# Nanobody design against a GatB/YqeY domain protein

The target was a GatB/YqeY domain-containing protein from Candidatus Uhrbacteria.

Target sequence: MRLLRTALKNKQIDLMRELTEEDVLAVIRSQIKQSKDSIESFESANRNDLADKVKGELIFLERYLPAEMSDEDLEKTVREALALAGISAKVDMGRAMGAVMKAVAGKANGARVKAAVEHALE

Starting nanobody, numbered sequentially along its chain: QVQLVETGGGLVQAGGSLRLSCVASGGTFSPDSMGWFRQAPGKERDFVAGIEIKKGNPYYQDSVKGRFTISRDNAKNTVYLQMNSLKPEDTAVYYCKAVFLYGGYAEFYDDVWGRGTLVTVSS

Predicted structure:
Amino acid sequence: MRLLRTALKNKQIDLMRELTEEDVLAVIRSQIKQSKDSIESFESANRNDLADKVKGELIFLERYLPAEMSDEDLEKTVREALALAGISAKVDMGRAMGAVMKAVAGKANGARVKAAVEHALE
Amino acid sequence: QVQLVETGGGLVQAGGSLRLSCVASGGTFSPDSMGWFRQAPGKERDFVAGIEIKKGNPYYQDSVKGRFTISRDNAKNTVYLQMNSLKPEDTAVYYCKAVFLYGGYAEFYDDVWGRGTLVTVSS
Repeated sequence: MRLLRTALKNKQIDLMRELTEEDVLAVIRSQIKQSKDSIESFESANRNDLADKVKGELIFLERYLPAEMSDEDLEKTVREALALAGISAKVDMGRAMGAVMKAVAGKANGARVKAAVEHALE
Repeated sequence: QVQLVETGGGLVQAGGSLRLSCVASGGTFSPDSMGWFRQAPGKERDFVAGIEIKKGNPYYQDSVKGRFTISRDNAKNTVYLQMNSLKPEDTAVYYCKAVFLYGGYAEFYDDVWGRGTLVTVSS
């Protein structure tokens, strides 16, 4: 878990603030993505010893995430949250992300949310 | 577009004090946090101090804790770094940074950097 602790410290420095629970989940999601990329890289280099170590860490990290929201549920949640908040323009992107991230309650990462919000505000 | 302008750098003797200022202008939002990084010749840029703009919570690198104080004046969109008991190893270009979070969430944010102000501490 040294890599997770380092990632959390670096995020706190980058943001210059105390991490919220949602910030910690975002870092964990980023670590999971990085671990999956590393596994693919190690396997392609025939370093299954290193890949297996990363797979073990990945299983631990995945325990802490809520179940992912489906694309259909995400789109619905985005449109409902934007409608409730009265947001229809990309100039309001900050307000839009705030409303939608609250509504998804950690069941979708920020990249998925941002893409869905951008699509909804076209 | 937000611009950050640092002032207050200069030459000072060891043991002396300087106060840096960073003014944020040109944006439609206040930053979520602001702070200072520094880069000594031949070194990577290093965190010095940061402050949450709304709550006012400060954060310090261990090497400056007790000597430097960060503060903000939200009416002026300005953050200050009071640097006391300066040492030659504090010599660096000091850069202001502002962070803007999408909806308050860390997964997507923008940052803006100033041009820097030189601080030289002579022994």

Every structure and every effect on binding described here was predicted by a model, not measured.

## CDR2 and the middle of CDR3

Design 1, G50Y/E52Y in CDR2, was predicted to bind about as well as the starting nanobody, which remained the reference. G50 had only grazed the target's M16, whereas Y50 lay against M16 and R17 and hydrogen bonded to Q12. Y52 still touched the target's R17 but lacked the glutamate's hydrogen bond to the E18 backbone. The gains and losses may have canceled.

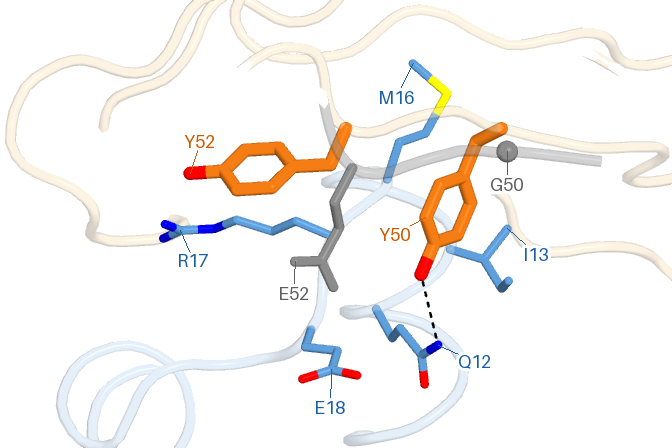
G50Y/E52Y near target Q12, I13 and M16–E18, with old side chains gray, new ones orange and target residues blue. Here and below, any dashes link polar atoms that lie close in one sampled model; the discussion ignores those that don't recur across predictions.

Design 2 made the CDR3 swaps G103R/F108N, a pair computed to be neutral and not kept. Arginine, like glycine, only brushed the target's G94, M97 and G98. F108 had rested against target M97, G110, A111 and K114, while the small, polar N108 found no lasting partner. The contacts did not explain why losing the ring cost so little.

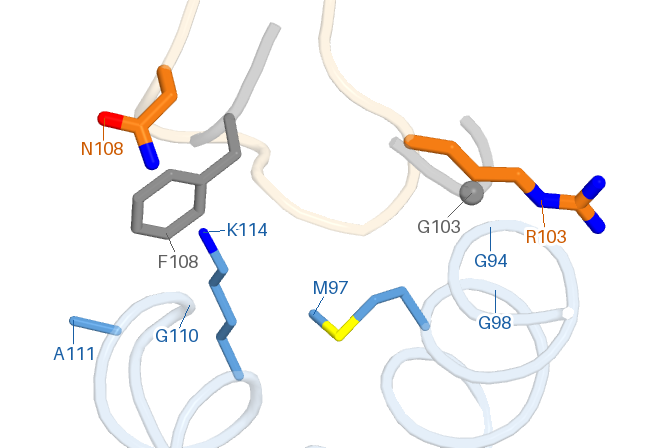
G103R/F108N with target G94, M97, G98, G110, A111 and K114.

## Around the target's L15 and M16

Design 3, S33A/G35A/A106E, was less likely to bind, by the model, and was discarded. It could not be placed reliably on the target, so only the old contacts offered clues. In CDR1, S33 had hydrogen bonded to the target's L15 backbone, which an alanine side chain cannot do. In CDR3, A106 had sat against target L15 and D23, where a glutamate might be repelled by the aspartate.

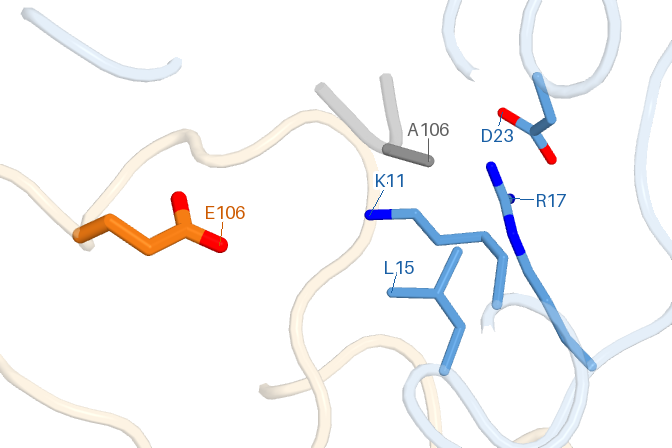
A106E laid onto the earlier pose, with target K11, L15, R17 and D23.

The swaps S33L/E107Y in design 4 were predicted to diminish binding and were dropped. Again the binding geometry was uncertain. Leucine removed the hydroxyl at binder position 33, and tyrosine replaced a CDR3 glutamate that had touched the target's A26 and hydrogen bonded to its G110 backbone. Either loss could have been responsible.

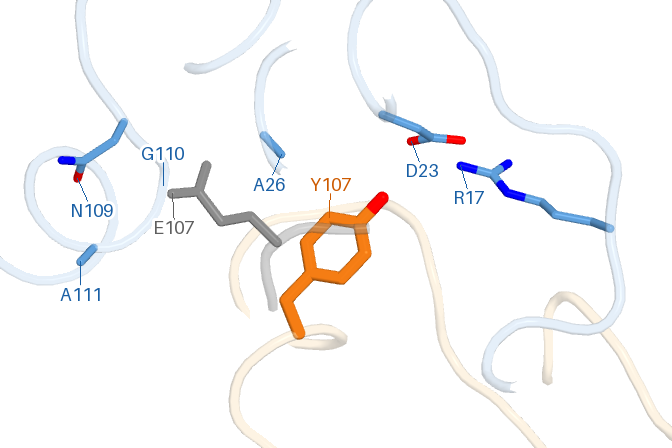
E107Y laid onto the earlier pose, near target R17, D23, A26 and N109–A111.

Design 5 combined G50L/E107D, which the model found unfavorable, leaving the reference in place. No dependable complex emerged. Aspartate keeps glutamate's charge but is one carbon shorter, and might not have reached the target's G110. The branched leucine beside target M16 was an equally plausible cause.

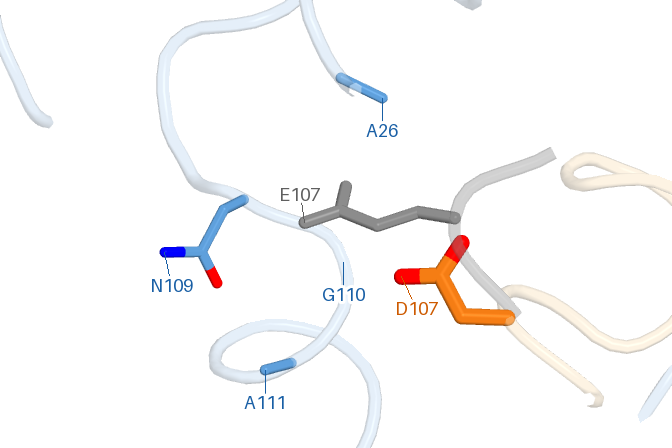
E107D laid onto the earlier pose, beside target A26 and N109–A111.

With G35L/G50T, design 6 was predicted to bind less well and was also set aside. Both glycines had lain at the edge of the target's M16, and their replacements gave no trustworthy pose. Crowding was possible, although the tyrosine tolerated in design 1 argued against a simple size limit at binder position 50.

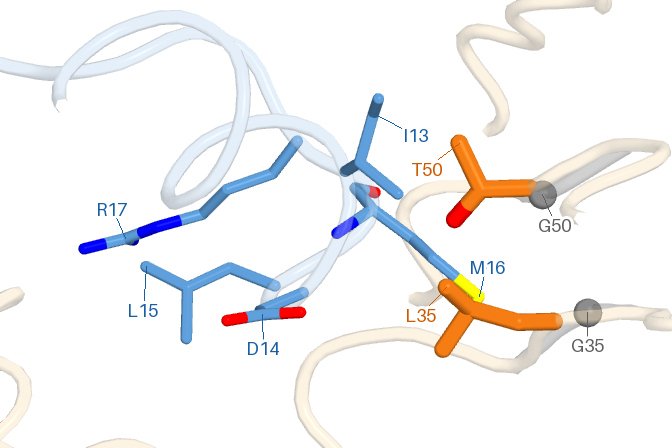
G35L/G50T laid onto the earlier pose, next to target I13–R17.

Design 7, E52W/A106S, was predicted to boost binding greatly and became the reference. W52 gave up the hydrogen bond to the target's E18 backbone but lay against R17 and T20; a broad indole ring suits the flat, charged end of arginine. S106 stayed against target L15, hydrogen bonded to D23 and reached K11 through its own backbone. A small hydroxyl is a natural partner for aspartate. The binder's D32 also formed a salt bridge with target R17, while its Y109 slipped off L15. Neither swap could be credited alone.

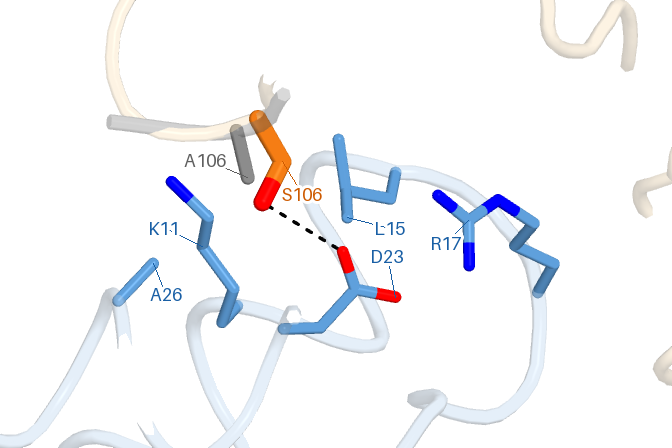
A106S among target K11, L15, R17, D23 and A26.

## CDR3 and the target's M97 surface

Design 8 introduced G35N/Y105W and was far less likely to bind, by the model, so it was rejected. Y105 had leaned on the target's M101, and G35 had been marginally in touch with M16. Without a credible pose, this design could not show whether the larger ring or the loss of glycine was at fault.

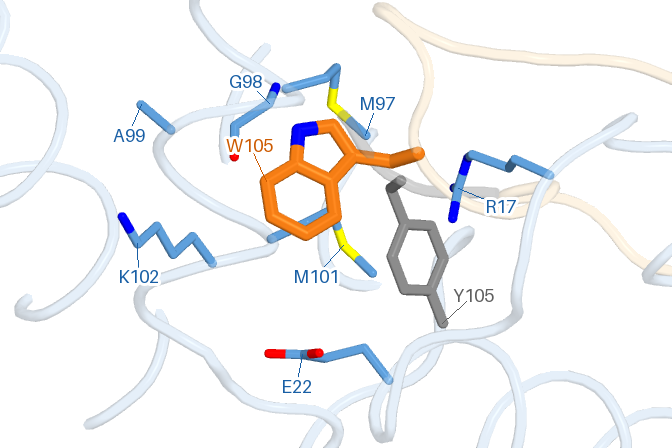
Y105W with target R17, E22, M97–A99, M101 and K102.

For design 9, Y102H/Y109L, predicted binding was essentially unchanged, and the reference stood. Neither tyrosine nor histidine at binder position 102 held a stable contact. L109, like Y109, merely skimmed the target near K11 and D14. Both positions apparently contributed little in this pose.

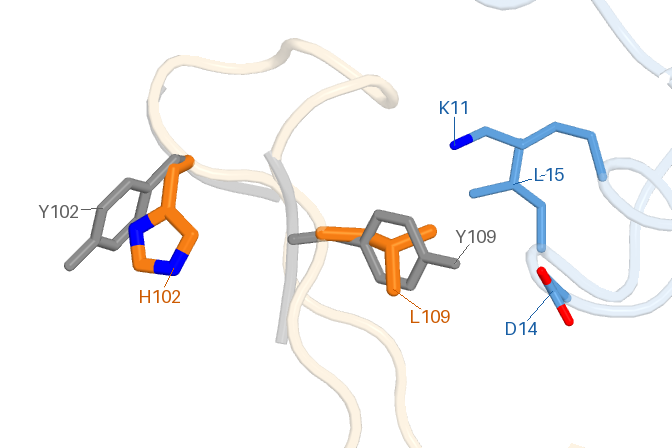
Y102H/Y109L near target K11, D14 and L15, with the old binder laid onto the new pose.

Design 10, V99I/Y105W, was computed to be favorable and became the reference. I99 touched the target's L15 just as valine had. Where Y105 had met only target M101, W105 spread across M97, M101, G110 and V113 and hydrogen bonded to the M97 backbone. Tryptophan suits such a site, offering a wide nonpolar face and a ring NH. The binder's Y102 also settled against target G94 and M97. These contacts suggested that W105 drove the gain and that G35N had been the liability in design 8.

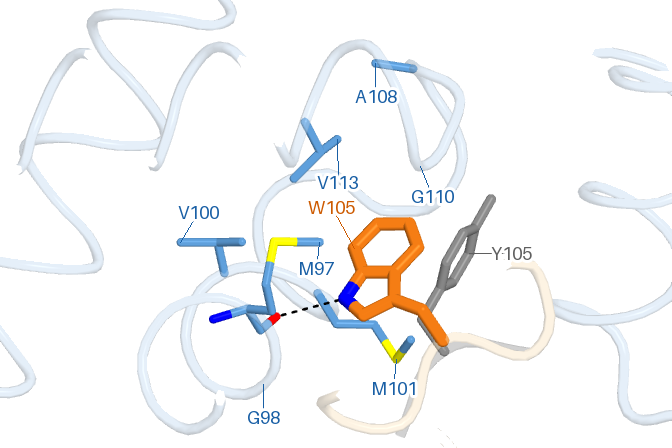
Y105W with target M97, G98, V100, M101, A108, G110 and V113.

## The flanks of the target's M16–E18 loop

Design 11, G35D/G50F/L101Y, was predicted to diminish binding sharply and was not kept. The original residues had made only glancing contact with the target's L15–R17, and the variant had no well-defined pose. As with alanine, leucine and asparagine, a side chain at binder position 35 accompanied a loss. Space there may have been tight, though the other swaps could have contributed.

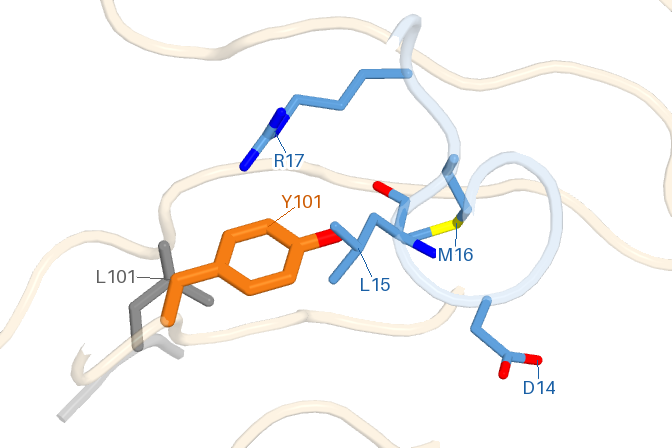
L101Y laid onto the earlier pose, beside target D14–R17.

The model rated Y59M/Y109Q, design 12, as highly unfavorable, and the reference stayed. No convincing complex was found. In CDR2, Y59 had spanned the target's Q12, M16, R17 and E18, a surface that flexible methionine might cover less well than a rigid ring. Y109, by now back against target L15, had also been exchanged for a polar side chain.

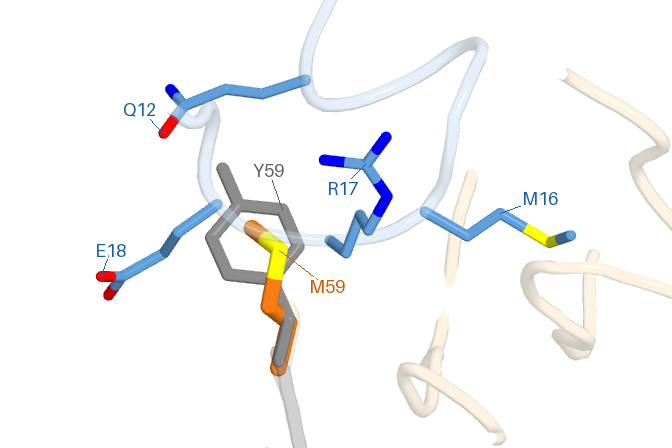
Y59M laid onto the earlier pose, with target Q12 and M16–E18.

Design 13 carried G50L/Y102D and was much less likely to bind, by the model; it too was dropped. Its placement was unresolved. Unlike in design 9, Y102 had been resting on the target's M93, G94 and M97, a nonpolar patch ill suited to aspartate. However, G50L had also appeared in the unfavorable design 5, so the cause remained ambiguous.

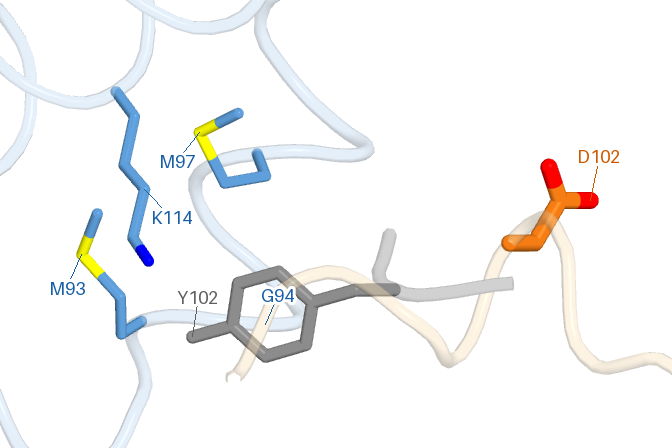
Y102D laid onto the earlier pose, near target M93, G94, M97 and K114.

In design 14, Y59A/G104K/Y109F was predicted to weaken binding severely and was discarded. The model could not settle on a pose. Alanine removed the ring that had covered the target's Q12 and M16–E18, and lysine replaced a glycine near target M101, possibly restricting the bend of CDR3. Phenylalanine, which retained a ring to offer target L15, seemed the mildest swap.

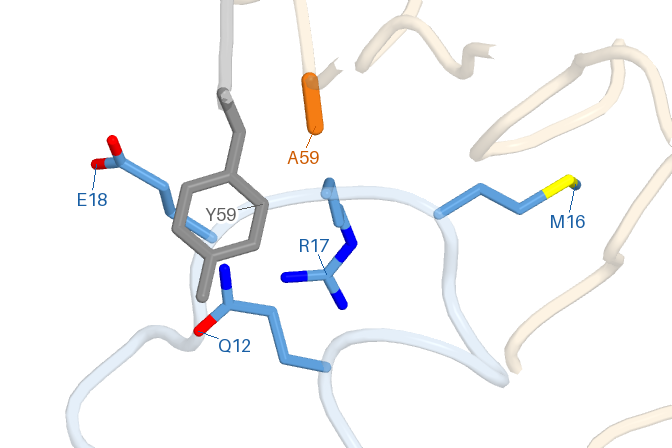
Y59A with target Q12, M16, R17 and E18.

## CDR3 beside the target's K11–L15

Design 15, S33N/I99V/Y109W, was predicted to boost binding and took over as the reference. N33 preserved the hydrogen bond to the target's L15 backbone, which alanine and leucine could not offer, and also touched R17. The restored V99 met target L15 and M16, so isoleucine had not been essential. W109 covered target D14 as well as L15. The binder's D32 lost its salt bridge to target R17, but the broader contact may have outweighed this.

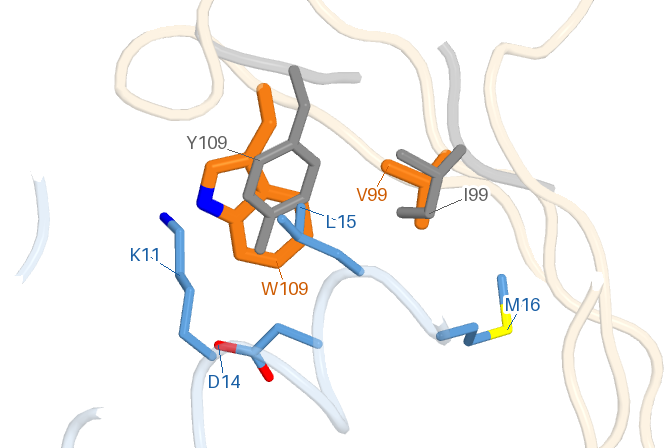
I99V/Y109W against target K11, D14, L15 and M16.

Design 16 made the swaps G103L/S106I, which were computed to be strongly unfavorable and were not adopted. L103 gained contact with the target's G94 and M97, and I106 pressed against K11, L15, D23 and A26. Yet isoleucine could not keep serine's hydrogen bond to target D23, and the binder's W105 and E107 lost theirs to the M97 and G110 backbones. The added bulk may have displaced CDR3, trading well-placed hydrogen bonds for nonpolar contact.

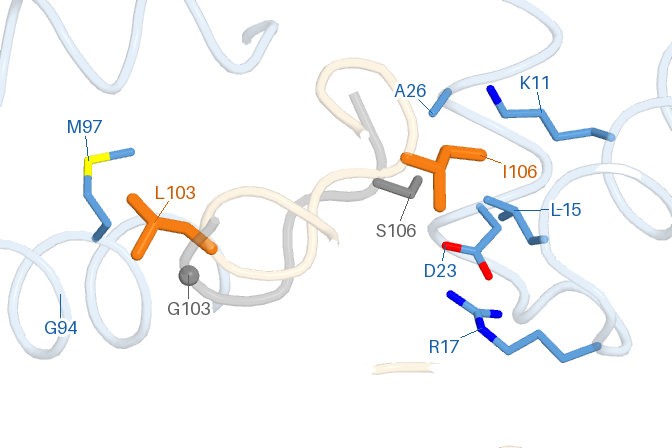
G103L/S106I with target K11, L15, R17, D23, A26, G94 and M97.

With W109E/D111E, design 17 was about as likely to bind as the reference, by the model, and did not replace it. E109 abandoned tryptophan's contacts with the target's D14 and L15 but formed a salt bridge with K11, apparently an even exchange. Binder position 111 had no persistent partner with either acid.

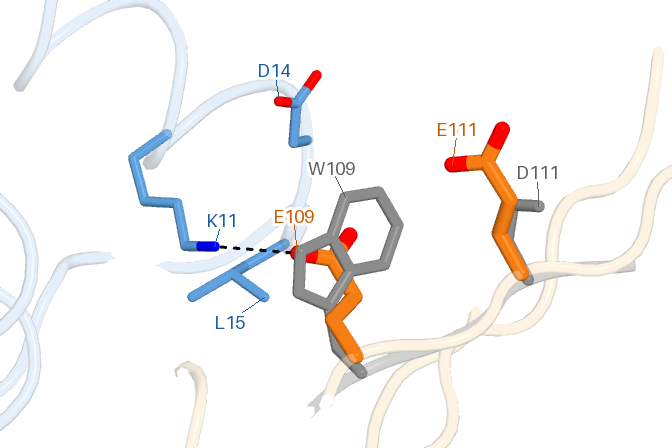
W109E/D111E near target K11, D14 and L15.

Design 18, Y59I/G103S, was predicted to diminish binding greatly and was rejected. I59 still touched the target's Q12, M16 and R17, but lost tyrosine's contact with E18 and its hydrogen bond to K9. S103 met target M97, while the binder's Y102 left M93 and G94 and its W105 lost the bond to the M97 backbone. Either swap could have mattered. Leucine at binder position 103 had accompanied similar CDR3 losses, although arginine had been tolerated there in the starting design.

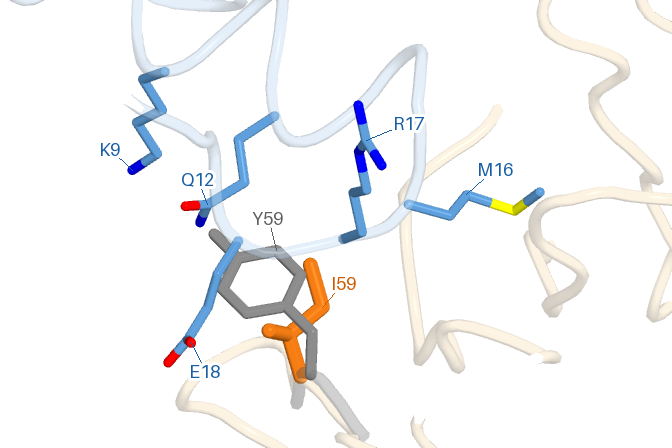
Y59I with target K9, Q12 and M16–E18.

## What the target wants from a binder

The best was design 15, which differed from the start by S33N/E52W/Y105W/A106S/Y109W. It was far more likely to bind, by the model, and its interface was predicted with confidence.

Final sequence: QVQLVETGGGLVQAGGSLRLSCVASGGTFSPDNMGWFRQAPGKERDFVAGIWIKKGNPYYQDSVKGRFTISRDNAKNTVYLQMNSLKPEDTAVYYCKAVFLYGGWSEFWDDVWGRGTLVTVSS

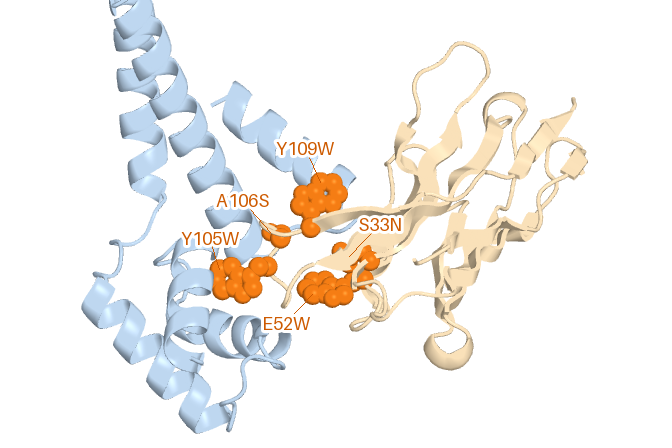
The final complex, with the target pale blue, the binder pale orange and side chains that differ from the start as orange spheres.

The predictions favored aromatic cover on two target surfaces. Around the target's I13–T20, the binder's W52 lay against R17 and T20, and Y59 spanned Q12 and M16–E18. Framework F37 and F47, never varied, met target I13 and M16, while V99 or I99 supplied an aliphatic contact with L15. On the target's M97 surface, tryptophan was favored at binder position 105, flanked by Y102 and the apparently more dispensable F108.

The favored polar groups were precisely placed: a small hydrogen bond donor at binder position 33 for the target's L15 backbone, serine at 106 for D23, and glutamate at 107 for the G110 backbone. The unvaried K97 bonded to the target's D14 backbone. Binder position 109 accepted either tryptophan against target L15 or glutamate paired with K11.

The predictions disfavored designs that replaced the binder's G35, Y59 or E107, put a nonpolar residue at 33, or put a bulky or acidic one at 106. Glycine remained the safest choice at 50 and 103. Because the swaps always came in combination, these preferences were inferences from recurring patterns.